# A minibinder against a SnoaL-like domain-containing protein

The target is a SnoaL-like domain-containing protein from Actinomycetes.

Target sequence: MATTTAQDTAEQQVRSVIDAVYAAWAANDADAFVAVYTPDATSALPGSFRDGRERIRAAMAAGFEGPLKGSTVRDEIHSVRFLGECRDSAVVVARSAVVLAGETDETVVPDGRWVRATWVLERTGDDGWQVAAYHNCAD

Starting binder sequence: SEAENRGFQAFIFAYMLFSDYMLRHGPSEELIDRFDREQKAKLERAGVATPELLLLVDDSVAALRRILRRAQQ

Modelled complex:
Amino acid sequence: MATTTAQDTAEQQVRSVIDAVYAAWAANDADAFVAVYTPDATSALPGSFRDGRERIRAAMAAGFEGPLKGSTVRDEIHSVRFLGECRDSAVVVARSAVVLAGETDETVVPDGRWVRATWVLERTGDDGWQVAAYHNCAD
Amino acid sequence: SEAENRGFQAFIFAYMLFSDYMLRHGPSEELIDRFDREQKAKLERAGVATPELLLLVDDSVAALRRILRRAQQ
């Protein structure tokens, strides 16, 4: 069906943006991490609010220099939903867990590592999407 | 163990909060030393001060000190 095919393409594009964020995490590359964020993007976690792409970049850079060095993220997207008549906004609900350097069983993530996350993305063109907001809490 | 995994997660969150604070308000050697002591004390009280987690704390504190040195340039 045409509507399903168009939704599948846009959904694949949105998923690819999140994949790029976590590929940048695995490379410990803070500049690449925020390359797909809007300049005014926000990131909120328990006790922390990062207002703007540069603040997000700096926070991630500090993390990659410290305890996130060599880490990766196991991400499991629950849903991708499009908002508005033009489908120019997307809401992604997911859960994720940081896998630390030297952890050898990436197929089994301990229960205490999972966070529940909501991503908001906006369309930047026919094929482009950027992260506008990220928010998580303990799962 | 569950306690050890919660210890790792708690430390990572504490580091990200503290480093964000330092980046916004200016780092100091005193605050970094306090963070080091407080985090190690927390791990000891929770019974999860393993060599692996203590090494992570030491490496992370060293990263904070590098951040301090760069901010002073």

All structures and binding effects here are model predictions, so experiments might show something different.

## The binder's face toward target residues 62 to 68

Q: The starting binder is the first parent sequence. What do the mutations Phe11Val in helix 1 and Arg66Lys in helix 3 do to it?

A: They are predicted to be harmful. Binder Phe11 rests against target Pro67, and binder Arg66 forms a salt bridge with target Glu65. Neither replacement keeps a steady contact, and binder Ala63 also leaves Glu65. The shorter side chains may lack reach, though this step cannot separate their effects. The parent sequence stays until a variant improves on it.

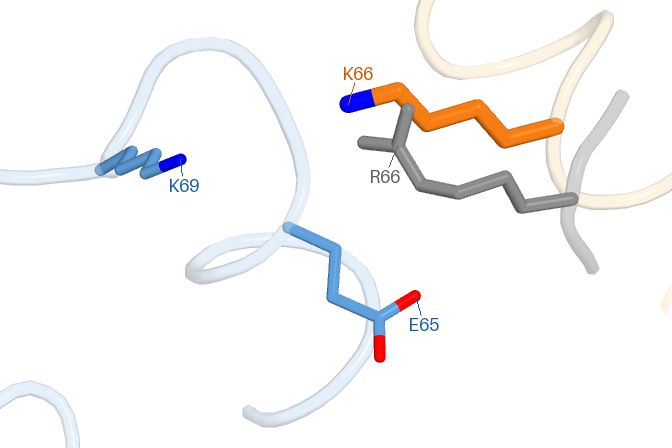
Arg66Lys beside target Glu65 and Lys69, with the old side chain gray, the new one orange and target residues blue. Each close-up shows one of several predicted models, with close polar atoms joined by dashes; a bond that most other predictions lack is treated as absent in the text.

Q: How does Arg70Val, near the end of binder helix 3, fare?

A: This mutation is predicted to be harmful. Arg70 also pairs with the negative charge of target Glu65. Valine is short and uncharged and finds no lasting partner, so the missing salt bridge probably accounts for the setback.

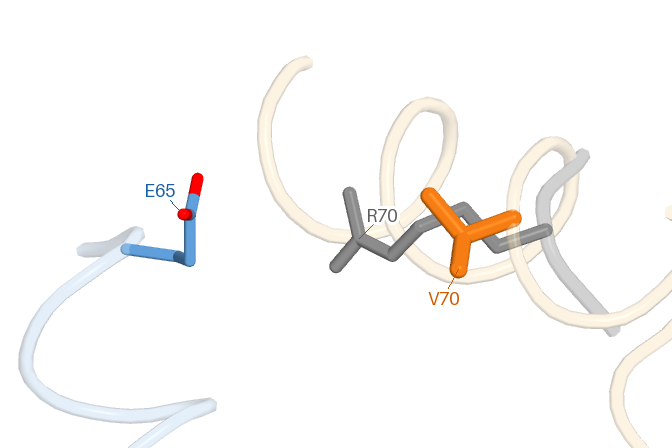
Arg70Val with target Glu65.

Q: What follows from Phe11Asn in the binder?

A: It is predicted to be very harmful. The parent sequence lays the phenylalanine ring against target Pro67, whereas the variant has no reliable placement on the target. Aromatic rings stack well on proline, and a small polar amide is probably a poor substitute.

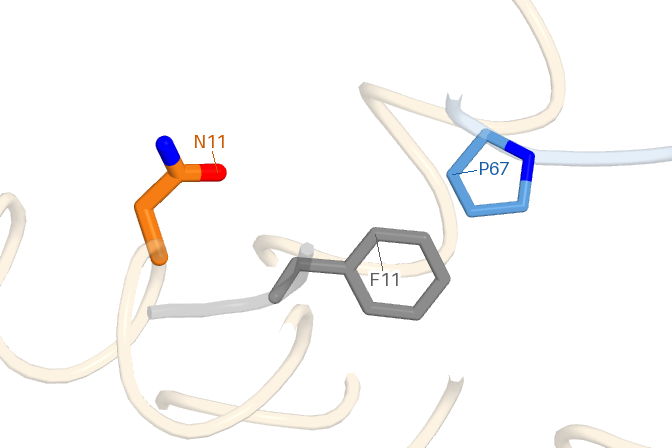
Phe11Asn next to target Pro67.

Q: What happens when the binder takes Met16Phe in helix 1 and Ala63His in helix 3?

A: The pair is predicted to be very harmful. Met16 originally fits against target Gly63 and Leu68, and Ala63 against target Glu65. With both mutated, the binder's position becomes uncertain. Either rigid ring could crowd a site suited to a flexible or small side chain.

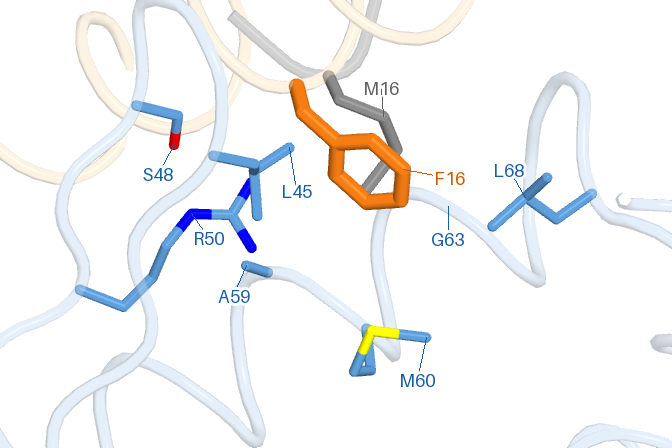
Met16Phe among target residues including Ala59, Met60, Gly63 and Leu68.

Q: How does the binder respond to Arg70Tyr?

A: The effect is predicted to be very harmful. Tyrosine gives up the salt bridge to target Glu65 and gains no stable contact, again suggesting that positive charge matters here. The contacts do not explain why it fares worse than valine.

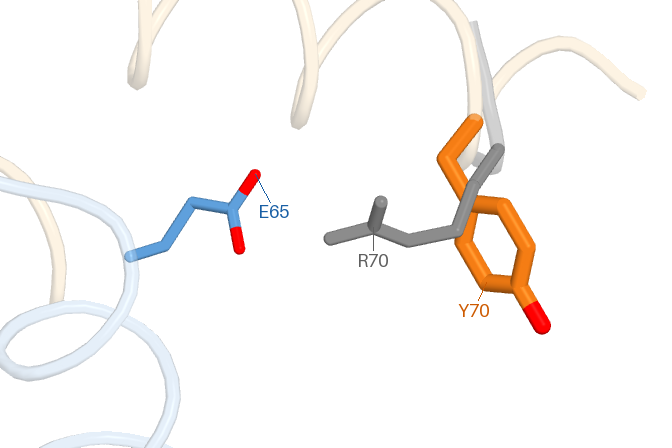
Arg70Tyr beside target Glu65.

Q: What does Ile67Tyr do in binder helix 3?

A: This step is predicted to be harmful. Ile67 sits against target Ala62, but tyrosine settles on no partner, and the salt bridge from binder Arg66 to target Glu65 disappears. Binder Arg24 picks up contact with target Arg55. A large ring may fit poorly where the two helices meet.

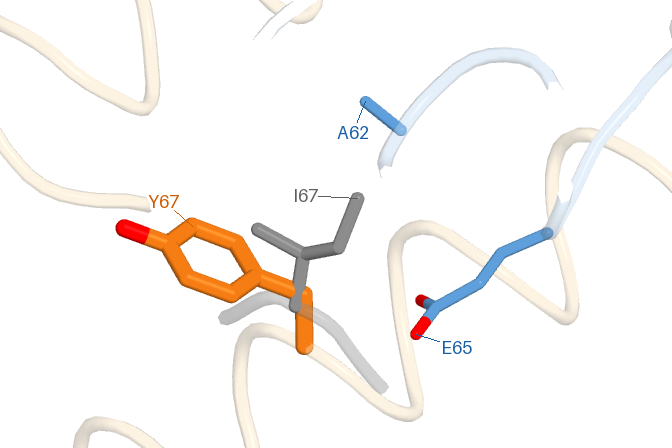
Ile67Tyr with target Ala62 and Glu65.

Q: What if the binder carries Arg66Leu and Ile67Arg together?

A: The combination is predicted to be very harmful. Leu66 cannot keep the salt bridge to target Glu65, and Arg67 only grazes target Ala62 and Glu65. Binder Ile12 loses target Leu100, although contacts form elsewhere with target Arg113 and Arg55. Moving an arginine one position turns it about 100 degrees around a helix, which may be why it cannot do the same job.

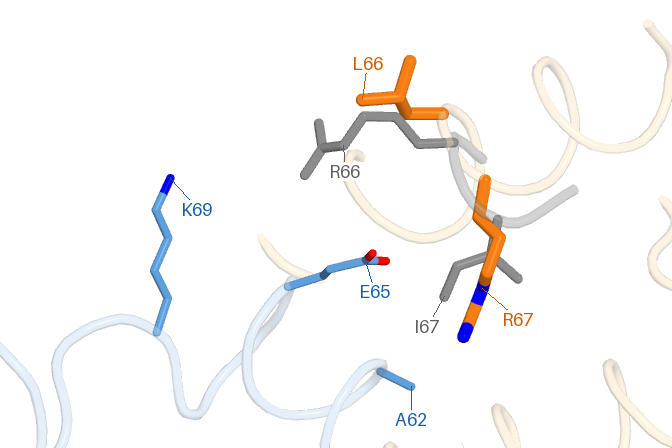
Arg66Leu and Ile67Arg near target Ala62, Glu65 and Lys69.

## Around the target loops at Gly47 and Gly66

Q: What is the effect of Asp20Thr in binder helix 1 with Leu56Ser in helix 3?

A: Together they are predicted to be very harmful. Asp20 only brushes target Ser48 and Phe49, while Leu56 leans on target Pro67. No dependable bound arrangement emerges for the variant. Losing nonpolar cover over the proline is a plausible cause, but neither mutation is tested alone.

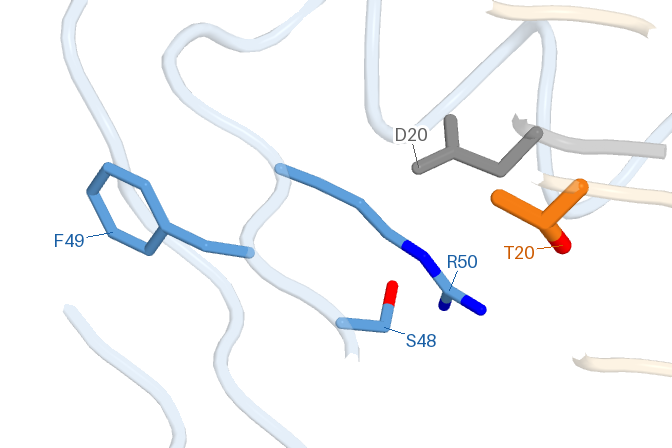
Asp20Thr near target Ser48, Phe49 and Arg50, with the variant overlaid on the parent sequence's pose.

Q: How does Ser60Tyr in binder helix 3 turn out?

A: It is predicted to be very harmful. Ser60 makes only glancing contact with target Gly66 and Pro67, yet the tyrosine variant cannot be placed with confidence. A residue that touches little may still have no room to grow.

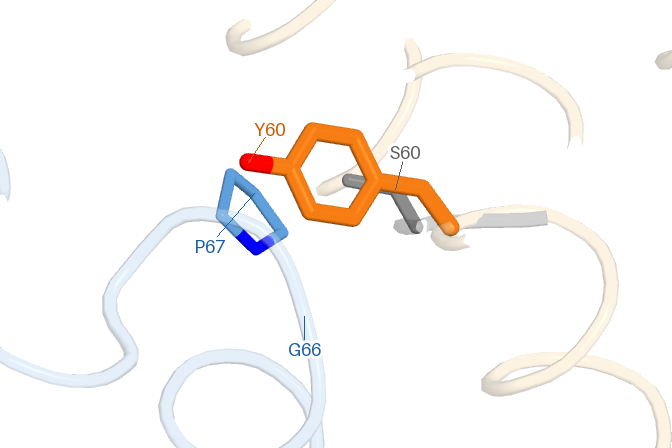
Ser60Tyr beside target Gly66 and Pro67.

Q: What about Ser60Asp with Arg70Pro in the same helix?

A: These mutations are predicted to be very harmful, and the binding geometry becomes uncertain. Aspartate puts a charge where serine skims target Gly66 and Pro67. Proline removes a partner for target Glu65 and tends to disrupt helices. Either change could be responsible.

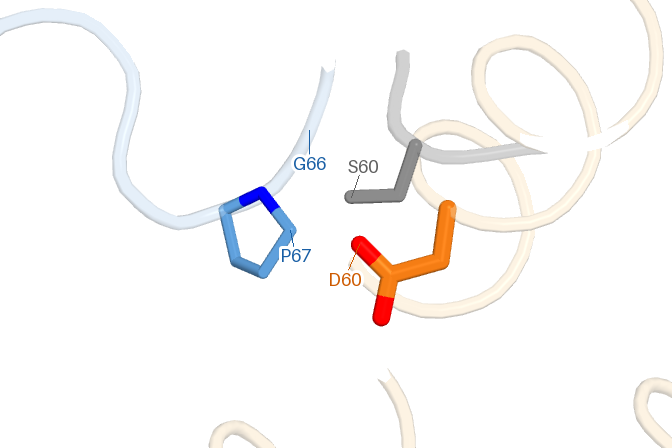
Ser60Asp with target Gly66 and Pro67.

Q: What does Tyr15Leu do in the middle of binder helix 1?

A: The change is predicted to be very harmful. Tyr15 hydrogen-bonds to the backbone of target Ala62 and lies against Ala62, Gly66 and Pro67. The leucine variant has no trustworthy pose, probably because it lacks both the flat ring and the hydroxyl that suit this surface.

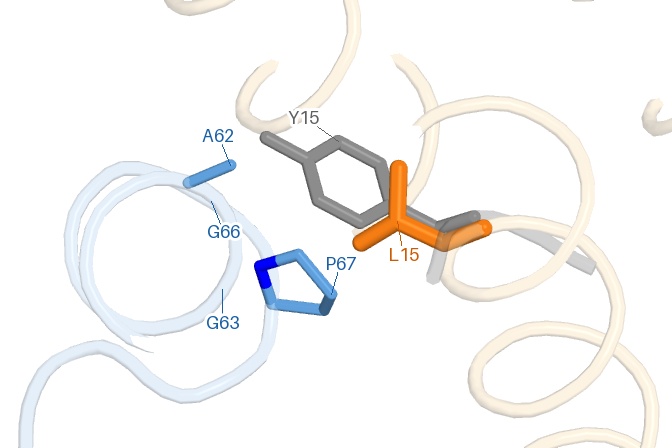
Tyr15Leu overlaid on the parent sequence's pose, with target Ala62, Gly63, Gly66 and Pro67.

Q: How do Tyr15Met and Leu17Tyr fare together in the binder?

A: This pair is predicted to be very harmful, leaving no clear docking position. Methionine cannot reproduce the tyrosine's hydrogen bond to target Ala62, and the new tyrosine adds bulk where Leu17 meets target Gly47. Their separate contributions are unknown.

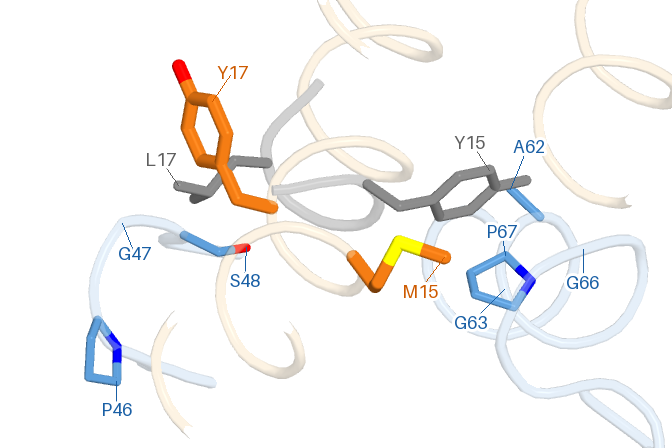
Tyr15Met and Leu17Tyr with target residues including Gly47, Ala62 and Pro67.

## Along binder helix 1 and the target's strands and loops

Q: What comes of Gln9Leu in binder helix 1?

A: It is predicted to be very helpful. Gln9 lies against target Arg113 in a loop, whereas leucine reaches target Val115 and Ala138 on the strands. These nonpolar residues probably suit a hydrocarbon side chain better than an amide. Binder Glu2 and Asn5 gain contacts with target Asp111, while binder Ile12 and Met16 lose target Leu100 and Leu68, respectively. The variant becomes the parent sequence.

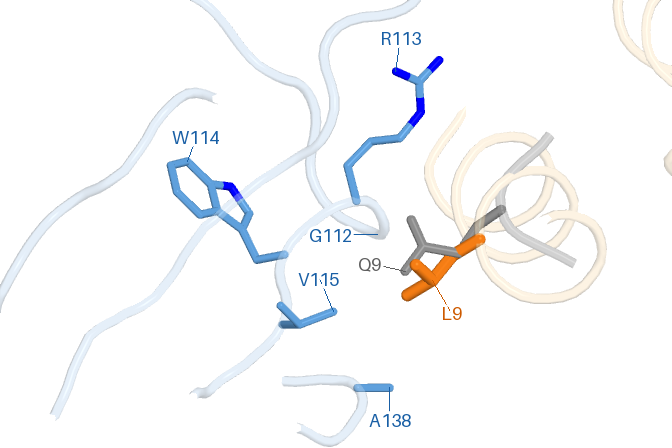
Gln9Leu among target Gly112, Arg113, Trp114, Val115 and Ala138.

Q: With Leu9 in place, what does Glu2Asp do at the binder's N-terminal end?

A: The swap is predicted to be harmless, with essentially no change. Both acids touch target Asp111 and put a negative charge near it, so shortening the side chain presumably leaves any repulsion intact. The parent sequence keeps Glu2.

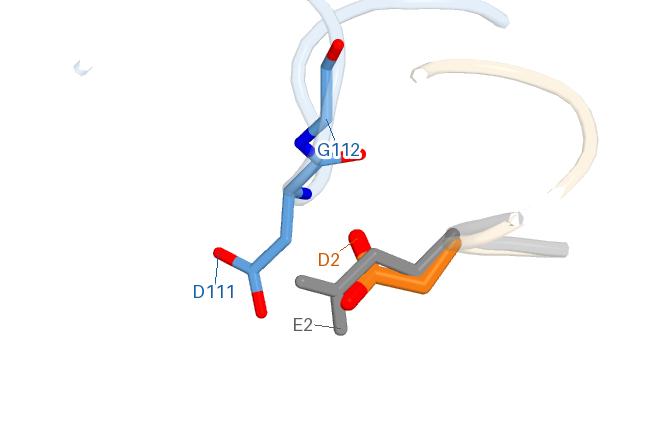
Glu2Asp beside target Asp111 and Gly112.

Q: What happens with Tyr15Ile and Ile67Met in the binder?

A: This step is predicted to be very harmful. Ile15 touches target Pro67 and Leu68 but lacks the hydrogen bond to target Ala62. Met67 keeps Ala62 and adds target Glu65. Binder Phe8 and Ile12 gain contacts, while those with target Asp111 vanish. Given Tyr15Leu, losing the tyrosine is the likelier cause.

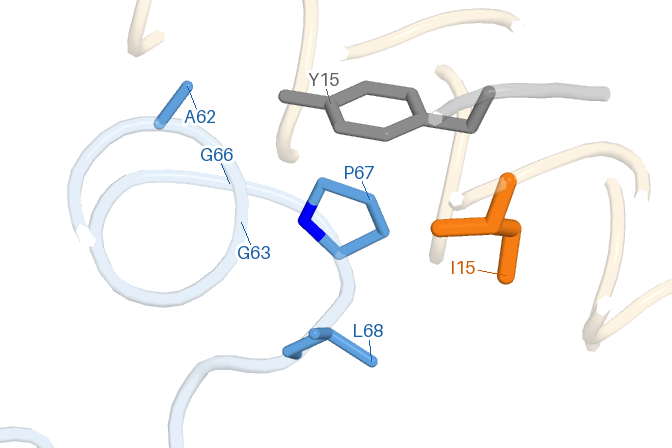
Tyr15Ile with target Ala62, Gly63, Gly66, Pro67 and Leu68.

Q: How does the binder fare with Phe8Ile and Leu17Ala?

A: The two are predicted to be helpful. Ile8 retains the phenylalanine's contacts with target Leu100 and Arg113, and Ala17 keeps target Gly47 while releasing Ser48. Binder Asn5 trades contact with target Pro110 for a hydrogen bond to the backbone of target Thr107. Binder Ile12 gains target Val98, and binder Asp20 loses a salt bridge with target Arg55.

Smaller side chains may let the helix settle better, though neither mutation can be credited alone. Both join Leu9 in the parent sequence.

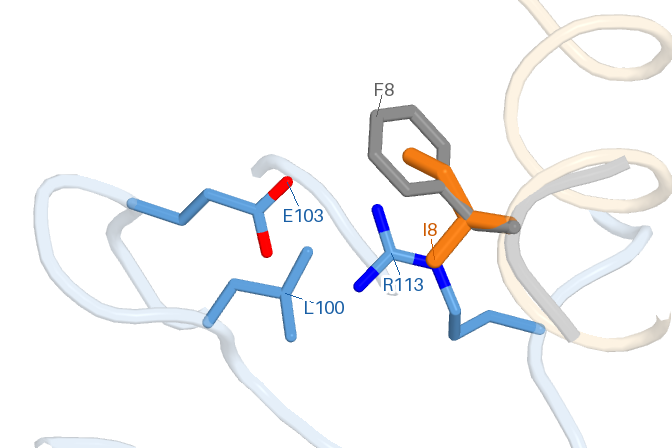
Phe8Ile near target Leu100, Glu103 and Arg113.

Q: What do Ile8Val and Leu55Lys do to this parent sequence?

A: They are predicted to be harmless, leaving the design about level. Valine still reaches target Leu100 and Arg113, and binder position 55 in helix 3 has no persistent target contact either way. Binder Asn5 shifts from target Thr107 back to Pro110. Neither mutation is carried forward.

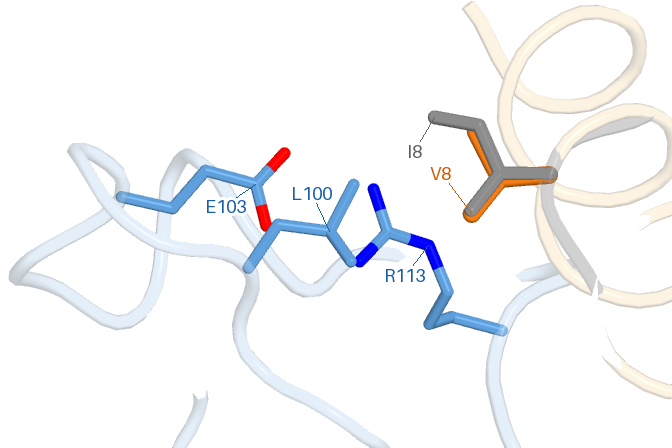
Ile8Val beside target Leu100, Glu103 and Arg113.

Q: What does Tyr15Leu do in a binder that has Ile8, Leu9 and Ala17?

A: Here it is predicted to be very harmful. Leucine keeps target Pro67 but loses Ala62, Gly66 and the backbone hydrogen bond. Binder Ile8 and Phe11 come away from target Leu100 and Pro67, respectively, and new contacts from binder Phe13 and Asp20 do not appear to compensate. The tyrosine may help position the whole helix.

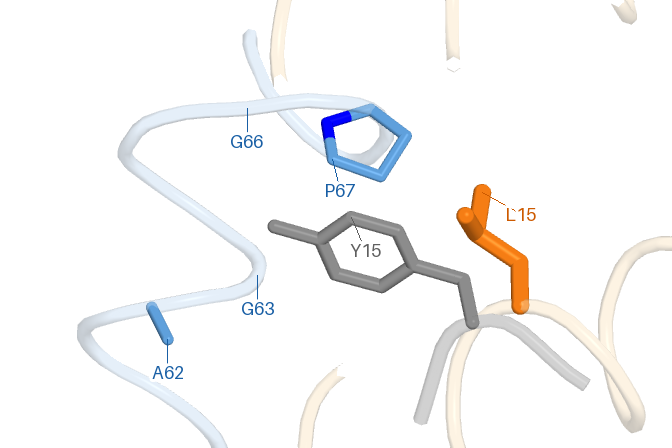
Tyr15Leu among target Ala62, Gly63, Gly66 and Pro67.

Q: What results from Asn5Met with Phe11Ala in the binder?

A: The result is predicted to be harmful. Met5 lies against target Pro110, Gly112 and Arg113 but forfeits the asparagine's hydrogen bonds to target Thr107 and Arg113. Ala11 no longer reaches target Pro67, and binder Ile8 and Ile12 lose contacts, although binder Arg66 gains a hydrogen bond to the backbone of target Glu65. Either mutation could contribute, and neither is kept.

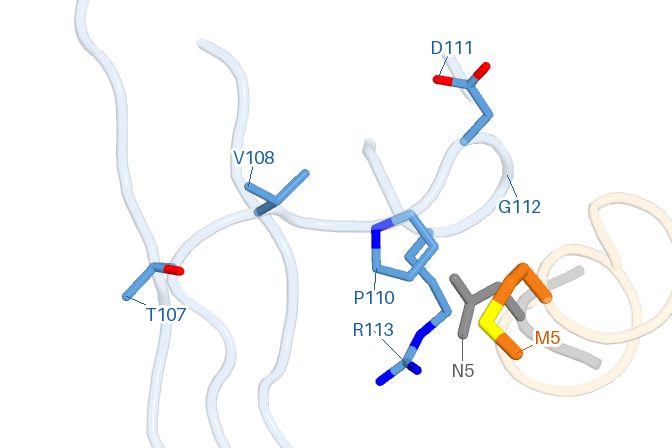
Asn5Met with target residues including Thr107, Pro110, Gly112 and Arg113.

## The interface as a whole

The best design of the series carries Phe8Ile, Gln9Leu and Leu17Ala. It is predicted to be far better than the starting binder, and its interface is modelled with confidence.

Its sequence: SEAENRGILAFIFAYMAFSDYMLRHGPSEELIDRFDREQKAKLERAGVATPELLLLVDDSVAALRRILRRAQQ

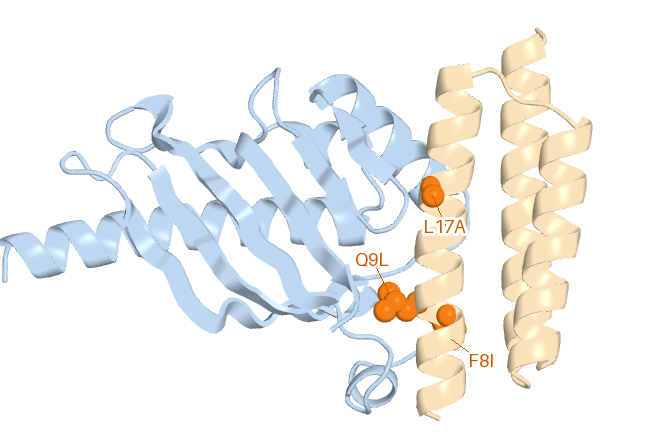
The final complex, with the target pale blue, the binder pale orange and side chains that differ from the start as orange spheres.

On binder helix 1, the predictions favor leucine at position 9, against target Val115 and Ala138, and tyrosine at 15, bonded to the backbone of target Ala62. They also favor phenylalanine at 11 over target Pro67. Evidence from paired mutations is less direct, but supports isoleucine or valine at 8 together with alanine at 17, and keeping hydrogen-bonding Asn5 and flexible Met16.

On binder helix 3, they favor arginine at 70, and probably at 66, to pair with target Glu65. Compact, nonpolar Ile67 suits target Ala62, and binder Leu56, Ser60 and Ala63 seem best left alone.

The changes to avoid, by these predictions, are aliphatic replacements for binder Tyr15, a smaller or polar residue at 11, bulky rings at 60 or 67, and loss of the positive charge facing target Glu65.